A methionine sits on a helix of the target, in a patch where valines mingle with acidic side chains. The target is a DUF86 domain-containing protein from Cyanobacteriota, and the binder is a nanobody. Every structure and binding effect here is computed, and none is measured.

Target sequence: MQRDKEYILDILEAARKICNYTDGVTFKEFCANEEKQDAVIRRITIIGEATKRLSAEFRQNYPQIEWQEVAGMRDVVVHDYNRVNVRMVWDVVQQDIPQLMSVLTSLEE

Starting nanobody: QVQLVESGGGSVQAGGSLRLSCAASGRRVSRYDMAWFRQAPGKERENVAVIARLVGPTYYAESVKGRFTISRDNAKNTVYLQMNSLKPEDTAVYYCAANQHYAEDLSDPDAYEYWGQGTQVTVSS

A model of the two together, with the target as the first chain:
């Protein structure tokens, strides 16, 4: 679907911004910087919302991707009463975002 | 905390097939990088396959490529290792492992926080 391609590009742009926000940043620096944490979480939320807008047909064509987990990434890192698990945000940034970008970039071919 | 229980091990003739199961409880398997490791007597534990939490299988040991397939069934909260064309050198205790944090090398046993008890696979010639 043409709209699905637009949502994939939105996901990729949000992921690239997360990488830019955290470039050269250590875990200790990230933990001390609530503004940066909030910016990253906002981009994670955008990734989740764009993922929810992907068509069921598109998602069924790529069953190896855990679309529900991608859509729910914000809920993993933010718990009840808007509590942030900074370590989990960092894990998302360091591992999940690069893996997702790699897979989604290959789909744009 | 996630708990992992392996099953499906046993004895099989060379050339045969087995499917190992790693049933998880406490948390969804899709929240973890999951891996199978194996350890033969007198050898160090070695990585067999890895399935990443968002994107599916990412690694197979060279010795098992084309014969083994790692997969995930979220409805059953279970990770599988389908082992085809088994050879006597595949004889080992097979372990399921899970990691929820960033790890530089998912083939390293030290990357994994949670482990099953292991299931024996014996392949006779």
């Amino acid at each position: 679907m043409q709209r699905d391609k637009e949502y994939i590009l939105d996901i990729l742009e949000a992921a690239r911004k997360i990488c830019n926000y955290t470039d050269g940043v250590t875990f200790k620096e990230f933990c001390a910087n609530e503004e940066k944490q909030d910016a990253v979480i906002r981009r994670i939320t955008i990734i989740g919302e764009a993922t929810k807008r992907l068509s069921a047909e598109f998602r069924q064509n790529y069953p190896q991707i855990e679309w529900q987990e991608v859509a729910g990434m914000r809920d993993v890192v933010v718990h009840d009463y808007n509590r942030v698990n900074v370590r989990m945000v960092w894990d998302v940034v360091q591992q999940d975002i690069p893996q997702l970008m790699s897979v989604l970039t290959s789909l744009e071919e | 905390q996630v708990q992992l229980v392996e099953s499906g091990g046993g004895s099989v003739q060379a050339g045969g097939s087995l499917r190992l199961s790693c049933a998880a409880s406490g948390r969804r398997v899709s929240r973890y990088d999951m891996a199978w490791f194996r350890q033969a007597p007198g050898k160090e534990r070695e990585n067999v396959a890895v399935i990443a939490r968002l994107v599916g299988p990412t690694y197979y040991a060279e010795s098992v490529k084309g014969r083994f397939t790692i997969s995930r069934d979220n409805a059953k909260n279970t990770v599988y290792l389908q082992m085809n064309s088994l050879k006597p050198e595949d004889t080992a205790v097979y372990y399921c492992a899970a990691n929820q944090h960033y790890a530089e090398d998912l083939s390293d046993p030290d990357a994994y926080e949670y482990w099953g008890q292991g299931t024996q696979v014996t392949v006779s010639s």

That methionine is the target's M73. Numbering runs sequentially along each chain, with no antibody scheme. The nanobody's CDR1 loop reaches the target's E69, V76 and Q95, CDR2 spans E66 to V103, and CDR3 meets R87 to Q95. All edits are to the binder, and the starting design is the current lead as we begin.

## Round 1

Q: Claim: R31L+A52L+R53S+L54F binds better than the current lead. Agree or disagree?

A: Disagree; it is predicted to bind far worse. No reliable pose emerges. In the lead, CDR1's R31 touches the target's V76, while in CDR2, A52 grazes Q99, R53 forms a salt bridge with D96, and L54 lies against E69, V70 and D96. Serine cannot replace that charge pair, but any of the edits could contribute.

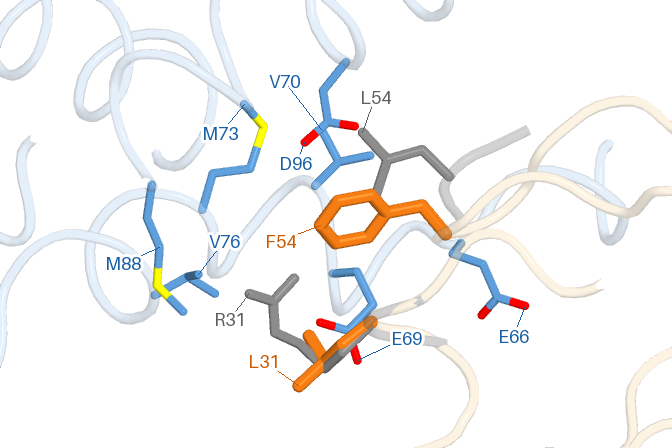
L54F and R31L laid onto the earlier pose near target E69, M73 and V76, with old side chains gray, new ones orange and target residues blue. In every panel, a dashed line is a polar contact in that particular model; the text follows the consensus of the predictions, so the two can differ.

## Round 2

Q: How does R53L+L54S+G56Y+H101W change binding?

A: It sharply erodes predicted binding, and the model cannot place the variant with confidence. R53's charge and L54's bulk are gone, and tyrosine replaces a tiny CDR2 glycine beside the target's Q64. CDR3 also loses H101, which hydrogen-bonds to the target's D91. These effects cannot be separated.

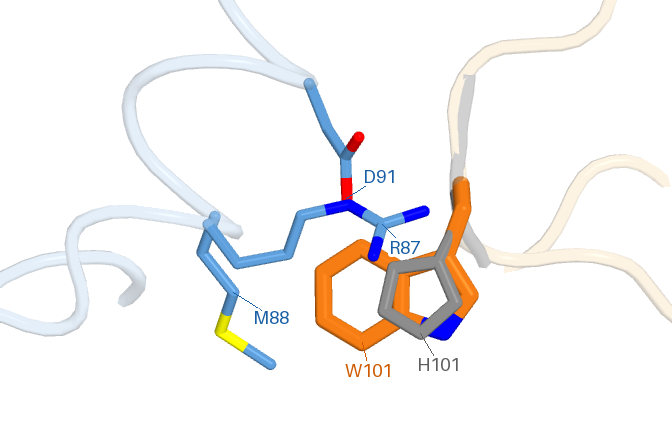
H101W laid onto the earlier pose beside target R87, M88 and D91.

## Round 3

Q: Imagine the current lead with V29F+D33N+L54F+L106N. How would its affinity compare?

A: Predicted affinity is higher, and this becomes the current lead. F54 keeps the backbone hydrogen bond to the target's E66 and reaches M73 and V76, though it leaves V70. An aromatic ring plausibly suits these nonpolar neighbours. In CDR1, N33 preserves the hydrogen bond to the target's Q95; F29 and CDR3's N106 make no steady contact. The binder's R28 loses its salt bridge to E69. No single edit can claim the gain.

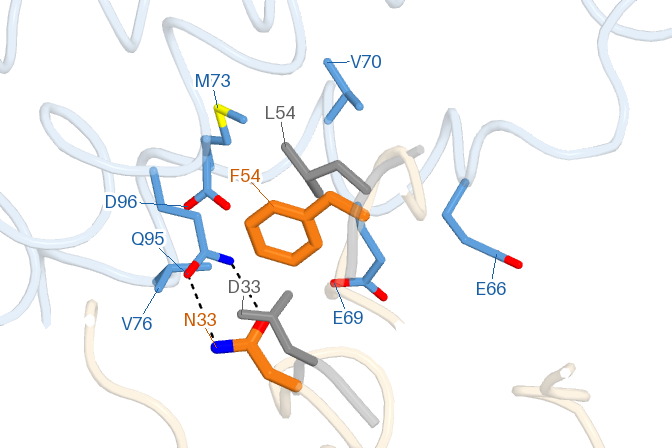
L54F and D33N with target E66, M73, V76 and Q95.

## Round 4

Q: Would R31A+F54M+H101A+Y102S be preferred over the current lead?

A: No, the lead is predicted to bind better. A31 lets go of the target's V76, as does M54, which still touches M73. In CDR3, A101 loses the hydrogen bond to the target's D91, and S102 holds D91 but gives up tyrosine's contacts with Q94 and Q95. Smaller side chains probably cover too little surface.

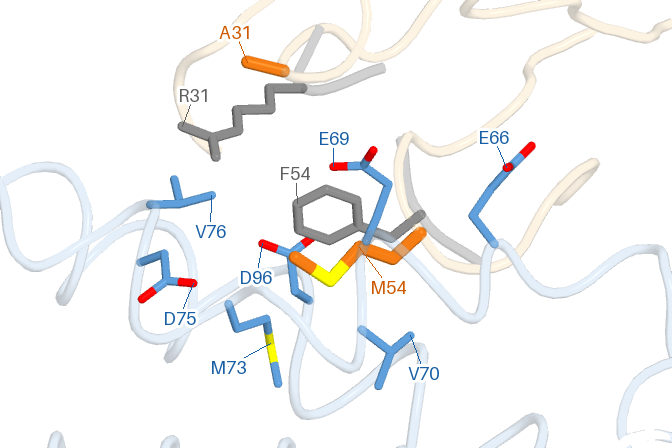
F54M and R31A with target V70, M73 and V76.

## Round 5

Q: Would R53N make the binder better?

A: Probably not; it looks far worse in the prediction. The salt bridge to the target's D96 becomes a neutral hydrogen bond, and the binder's V55 loses touch with the target's L100 and V103. The binder's R31 now pairs with D96, evidently without compensating. This lone edit suggests that arginine's charge and reach help seat CDR2.

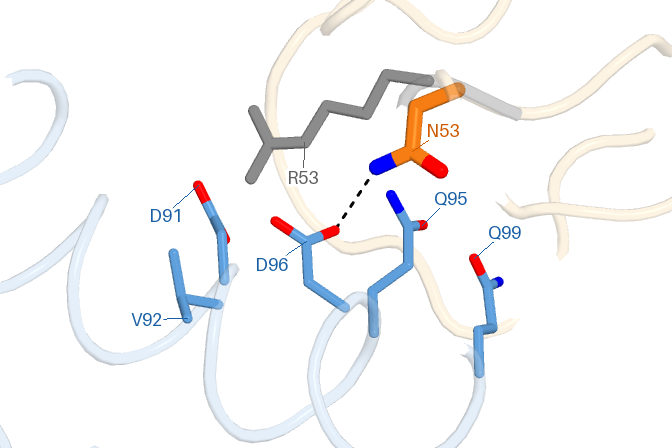
R53N with target Q95, D96 and Q99.

## Round 6

Q: Claim: N33P+A52L+F54I+P57L improves on the current lead. Agree or disagree?

A: Disagree; computed binding is far weaker, with no dependable pose. Proline cannot reproduce N33's hydrogen bond to the target's Q95, and isoleucine lacks the ring that reached M73. CDR2's A52 and P57, both near the target's Q99, become leucines. Crowding or a reshaped loop is possible, but the cause is unresolved.

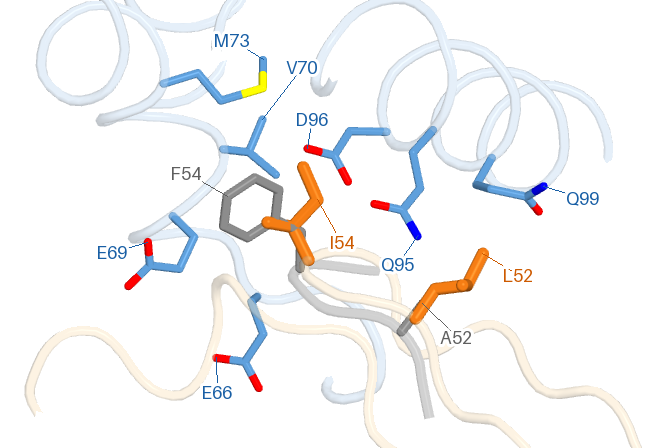
F54I and A52L with target M73, D96 and Q99.

## Round 7

Q: What does S30K do to binding?

A: It leaves predicted binding about as is, so the current lead stays. This CDR1 serine hydrogen-bonds to the target's E69. Lysine keeps touching E69 but loses that bond and forms no salt bridge. Placing opposite charges near each other does not guarantee a gain.

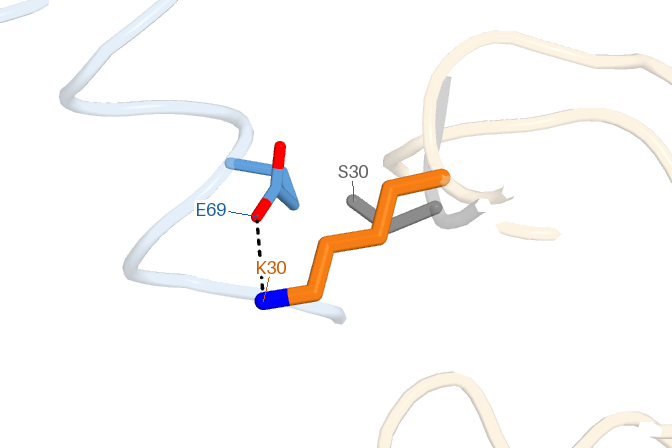
S30K beside target E69.

## Round 8

Q: Imagine a version differing only by R53I+Y102H. How would its affinity compare?

A: Predicted affinity is far lower, and the pose is uncertain. Isoleucine cannot form a salt bridge with the target's D96, and histidine offers a smaller ring where Y102 lay along D91, Q94 and Q95. Given round 5, losing R53 may be explanation enough, so histidine's own effect is unknown.

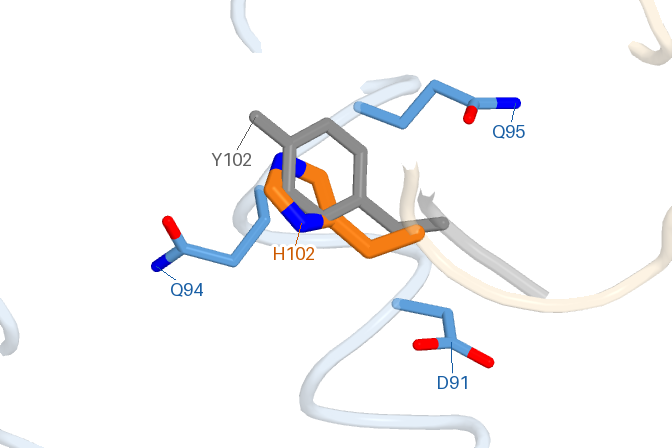
Y102H with target D91, Q94 and Q95.

## Round 9

Q: Would S30H+F54H be preferred for engaging the target?

A: No, the current lead is predicted to bind far better, and the variant finds no convincing pose. Serine's hydroxyl beside the target's E69 is replaced, and a polar ring takes over where F54 met M73 and V76. Since position 30 tolerated lysine, suspicion leans toward H54, though neither edit is isolated.

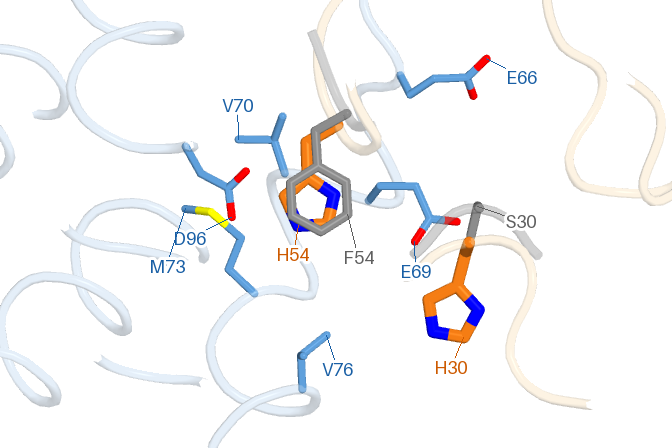
F54H and S30H with target E69, M73 and V76.

## Round 10

Q: Would N33L+N99I make the binder better?

A: Probably, yes; predicted binding improves, and this becomes the current lead. L33 rests against the target's Q95 where asparagine made a hydrogen bond. The binder's position 99, in CDR3, has no steady target contact before or after. Elsewhere, R53 gains close contact with the target's D96, F54 with V70, and Q100 with M88, while P57 leaves Q99. The two nonpolar residues may settle the loops, but their shares are unknown.

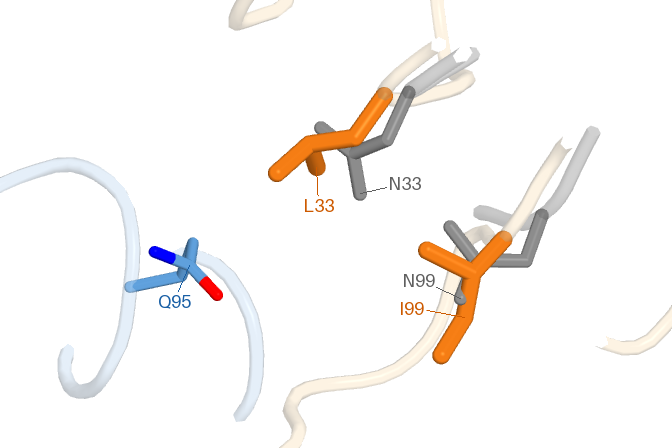
N33L and N99I with target Q95.

## Round 11

Q: Claim: Y102I binds better than the current lead. Agree or disagree?

A: Disagree; it is predicted to bind worse. Isoleucine still touches the target's D91, Q94 and Q95, but the hydrogen bond from the binder's backbone to D91 disappears. A side chain that branches close to the backbone may shift CDR3 enough to break it.

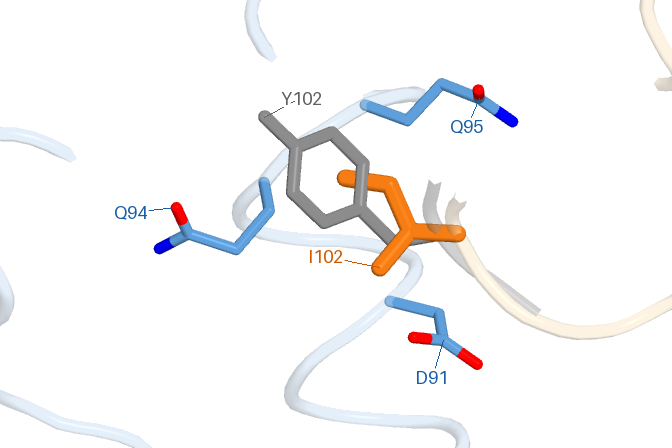
Y102I with target D91, Q94 and Q95.

## Round 12

Q: How does R31Y+A52L+F54V+Y102L change binding?

A: It severely erodes computed binding, leaving no trustworthy pose. In the current lead, R31 touches the target's V76 and hydrogen-bonds to the backbone of D75. That arginine is replaced, A52 grows, and the rings facing the target's M73 and Q94 give way to smaller side chains. Several losses may add up.

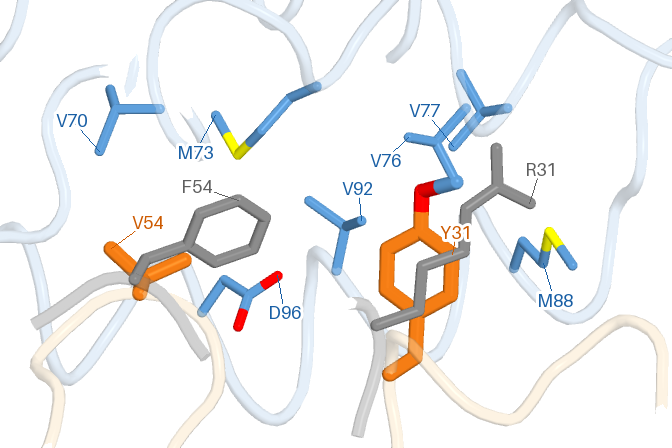
F54V and R31Y with target V70, M73 and V76.

## Round 13

Q: Imagine the current lead with L33M+F54Q. How would its affinity compare?

A: Predicted affinity is far lower, with no well-defined pose. Methionine keeps position 33 nonpolar beside the target's Q95, whereas glutamine brings a polar amide to the spot facing V70 and M73. The latter seems the likelier culprit, although the pair cannot prove it.

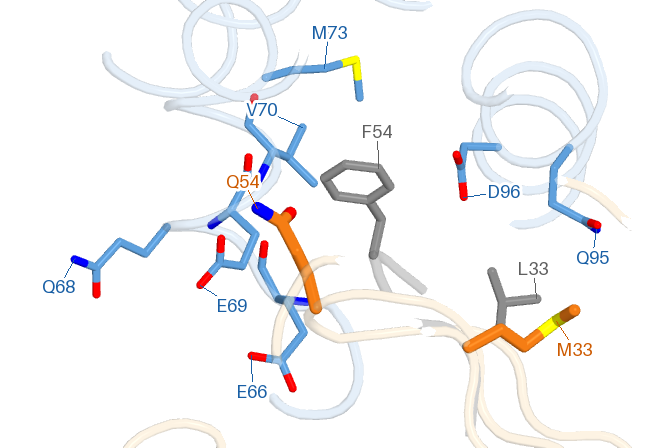
F54Q and L33M laid onto the earlier pose near target V70, M73 and Q95.

## Round 14

Q: Would H101W be preferred over the current lead?

A: No, the lead is predicted to bind far better. Histidine touches the target's R87 and D91 and hydrogen-bonds to the latter. Tryptophan keeps only R87. Its larger ring probably cannot fit while pointing a donor at the aspartate, just as alanine in round 4 had no side-chain donor to offer.

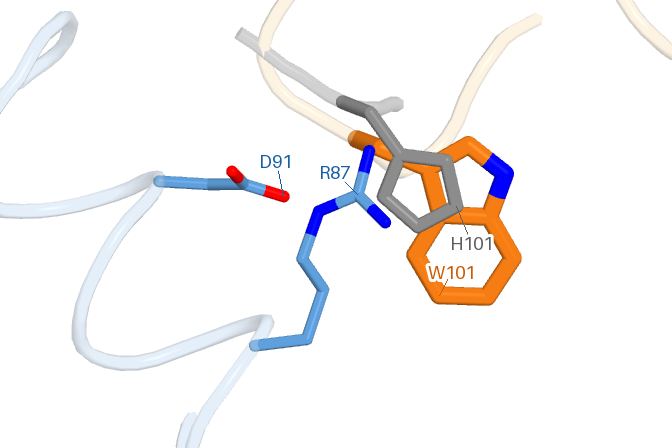
H101W with target R87 and D91.

## Round 15

Q: Would N106L make the binder better?

A: Probably, yes; it is predicted to bind better and becomes the current lead. N106 had come to hydrogen-bond with the target's Q95, which the restored leucine only brushes, so the contacts do not explain the gain. Leucine may support the shape of CDR3. Round 3 may have improved despite its L106N edit.

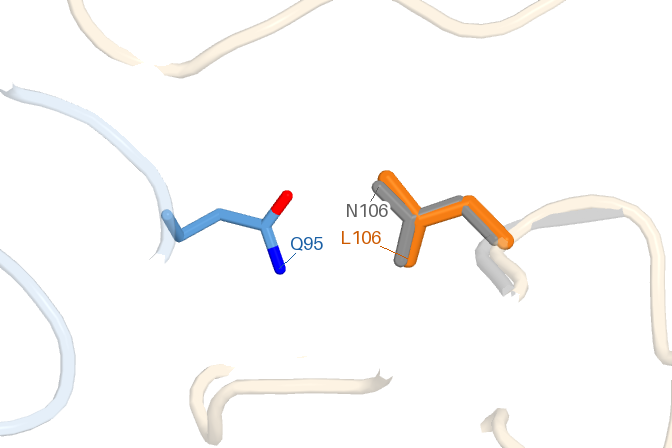
N106L beside target Q95.

## Round 16

Q: Claim: F29V binds better than the current lead. Agree or disagree?

A: Disagree; predicted binding is weaker. Neither residue steadily touches the target. Yet with valine, the binder's S30 loses its hydrogen bond to E69, and R53 loses some contact with D96, although framework R72 gains a salt bridge to the target's E66. Phenylalanine probably braces CDR1 from within.

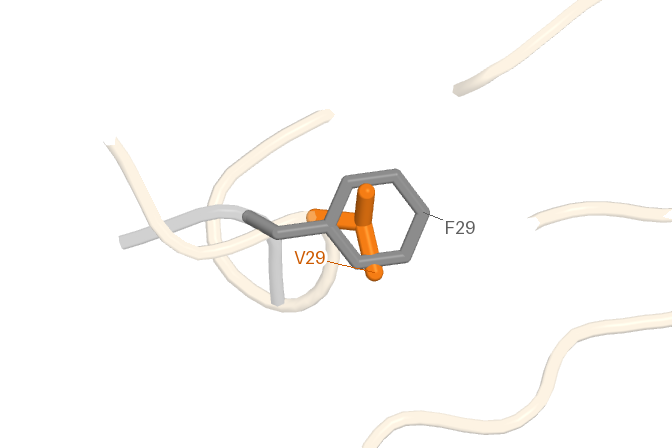
F29V, with no target residue close enough to be drawn.

## Round 17

Q: What does A103S do to binding?

A: It leaves predicted binding roughly unchanged, and the current lead stays. This CDR3 position hydrogen-bonds to the target's Q95 through its backbone, which either small residue can supply. Serine's hydroxyl adds no new contact.

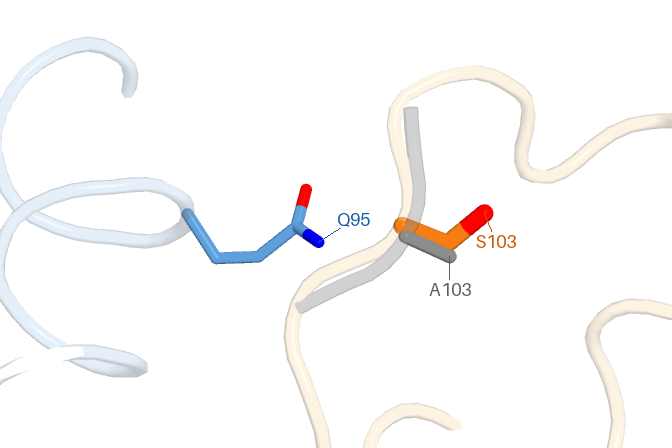
A103S beside target Q95.

## What the target wants

The best design is the lead from round 15. It carries V29F+D33L+L54F+N99I relative to the start and is predicted to bind far better, with a confidently modelled interface.

Final nanobody: QVQLVESGGGSVQAGGSLRLSCAASGRRFSRYLMAWFRQAPGKERENVAVIARFVGPTYYAESVKGRFTISRDNAKNTVYLQMNSLKPEDTAVYYCAAIQHYAEDLSDPDAYEYWGQGTQVTVSS

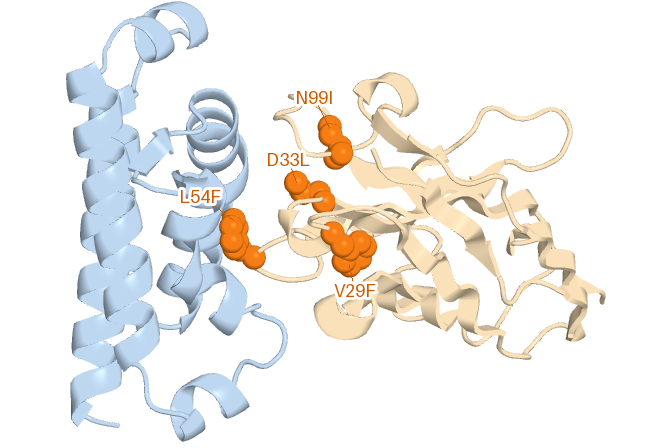
The whole final complex, with the target pale blue, the binder pale orange and side chains that differ from the start as orange spheres.

The predictions favor a binder that answers the target's aspartates precisely: arginine at 53 for D96, and histidine at 101 for D91. Tyrosine at 102 lies along the target's D91, Q94 and Q95 while its backbone bonds to D91. Between these polar anchors and the target's E66, CDR2 does well with nonpolar side chains, F54 against the target's V70 and M73, and V55 against L100 and V103. The evidence for F54 comes only from combined edits.

Behind the interface, the predictions favor F29 and L106, each tested alone, and the pair L33 and I99. Positions 30 and 103 tolerate lysine and serine respectively, without gain. They argue against removing R53, enlarging H101 to tryptophan or swapping Y102 for isoleucine. Polar or smaller residues at 54 and leucine at 52 also call for caution, though each fared poorly only alongside other edits.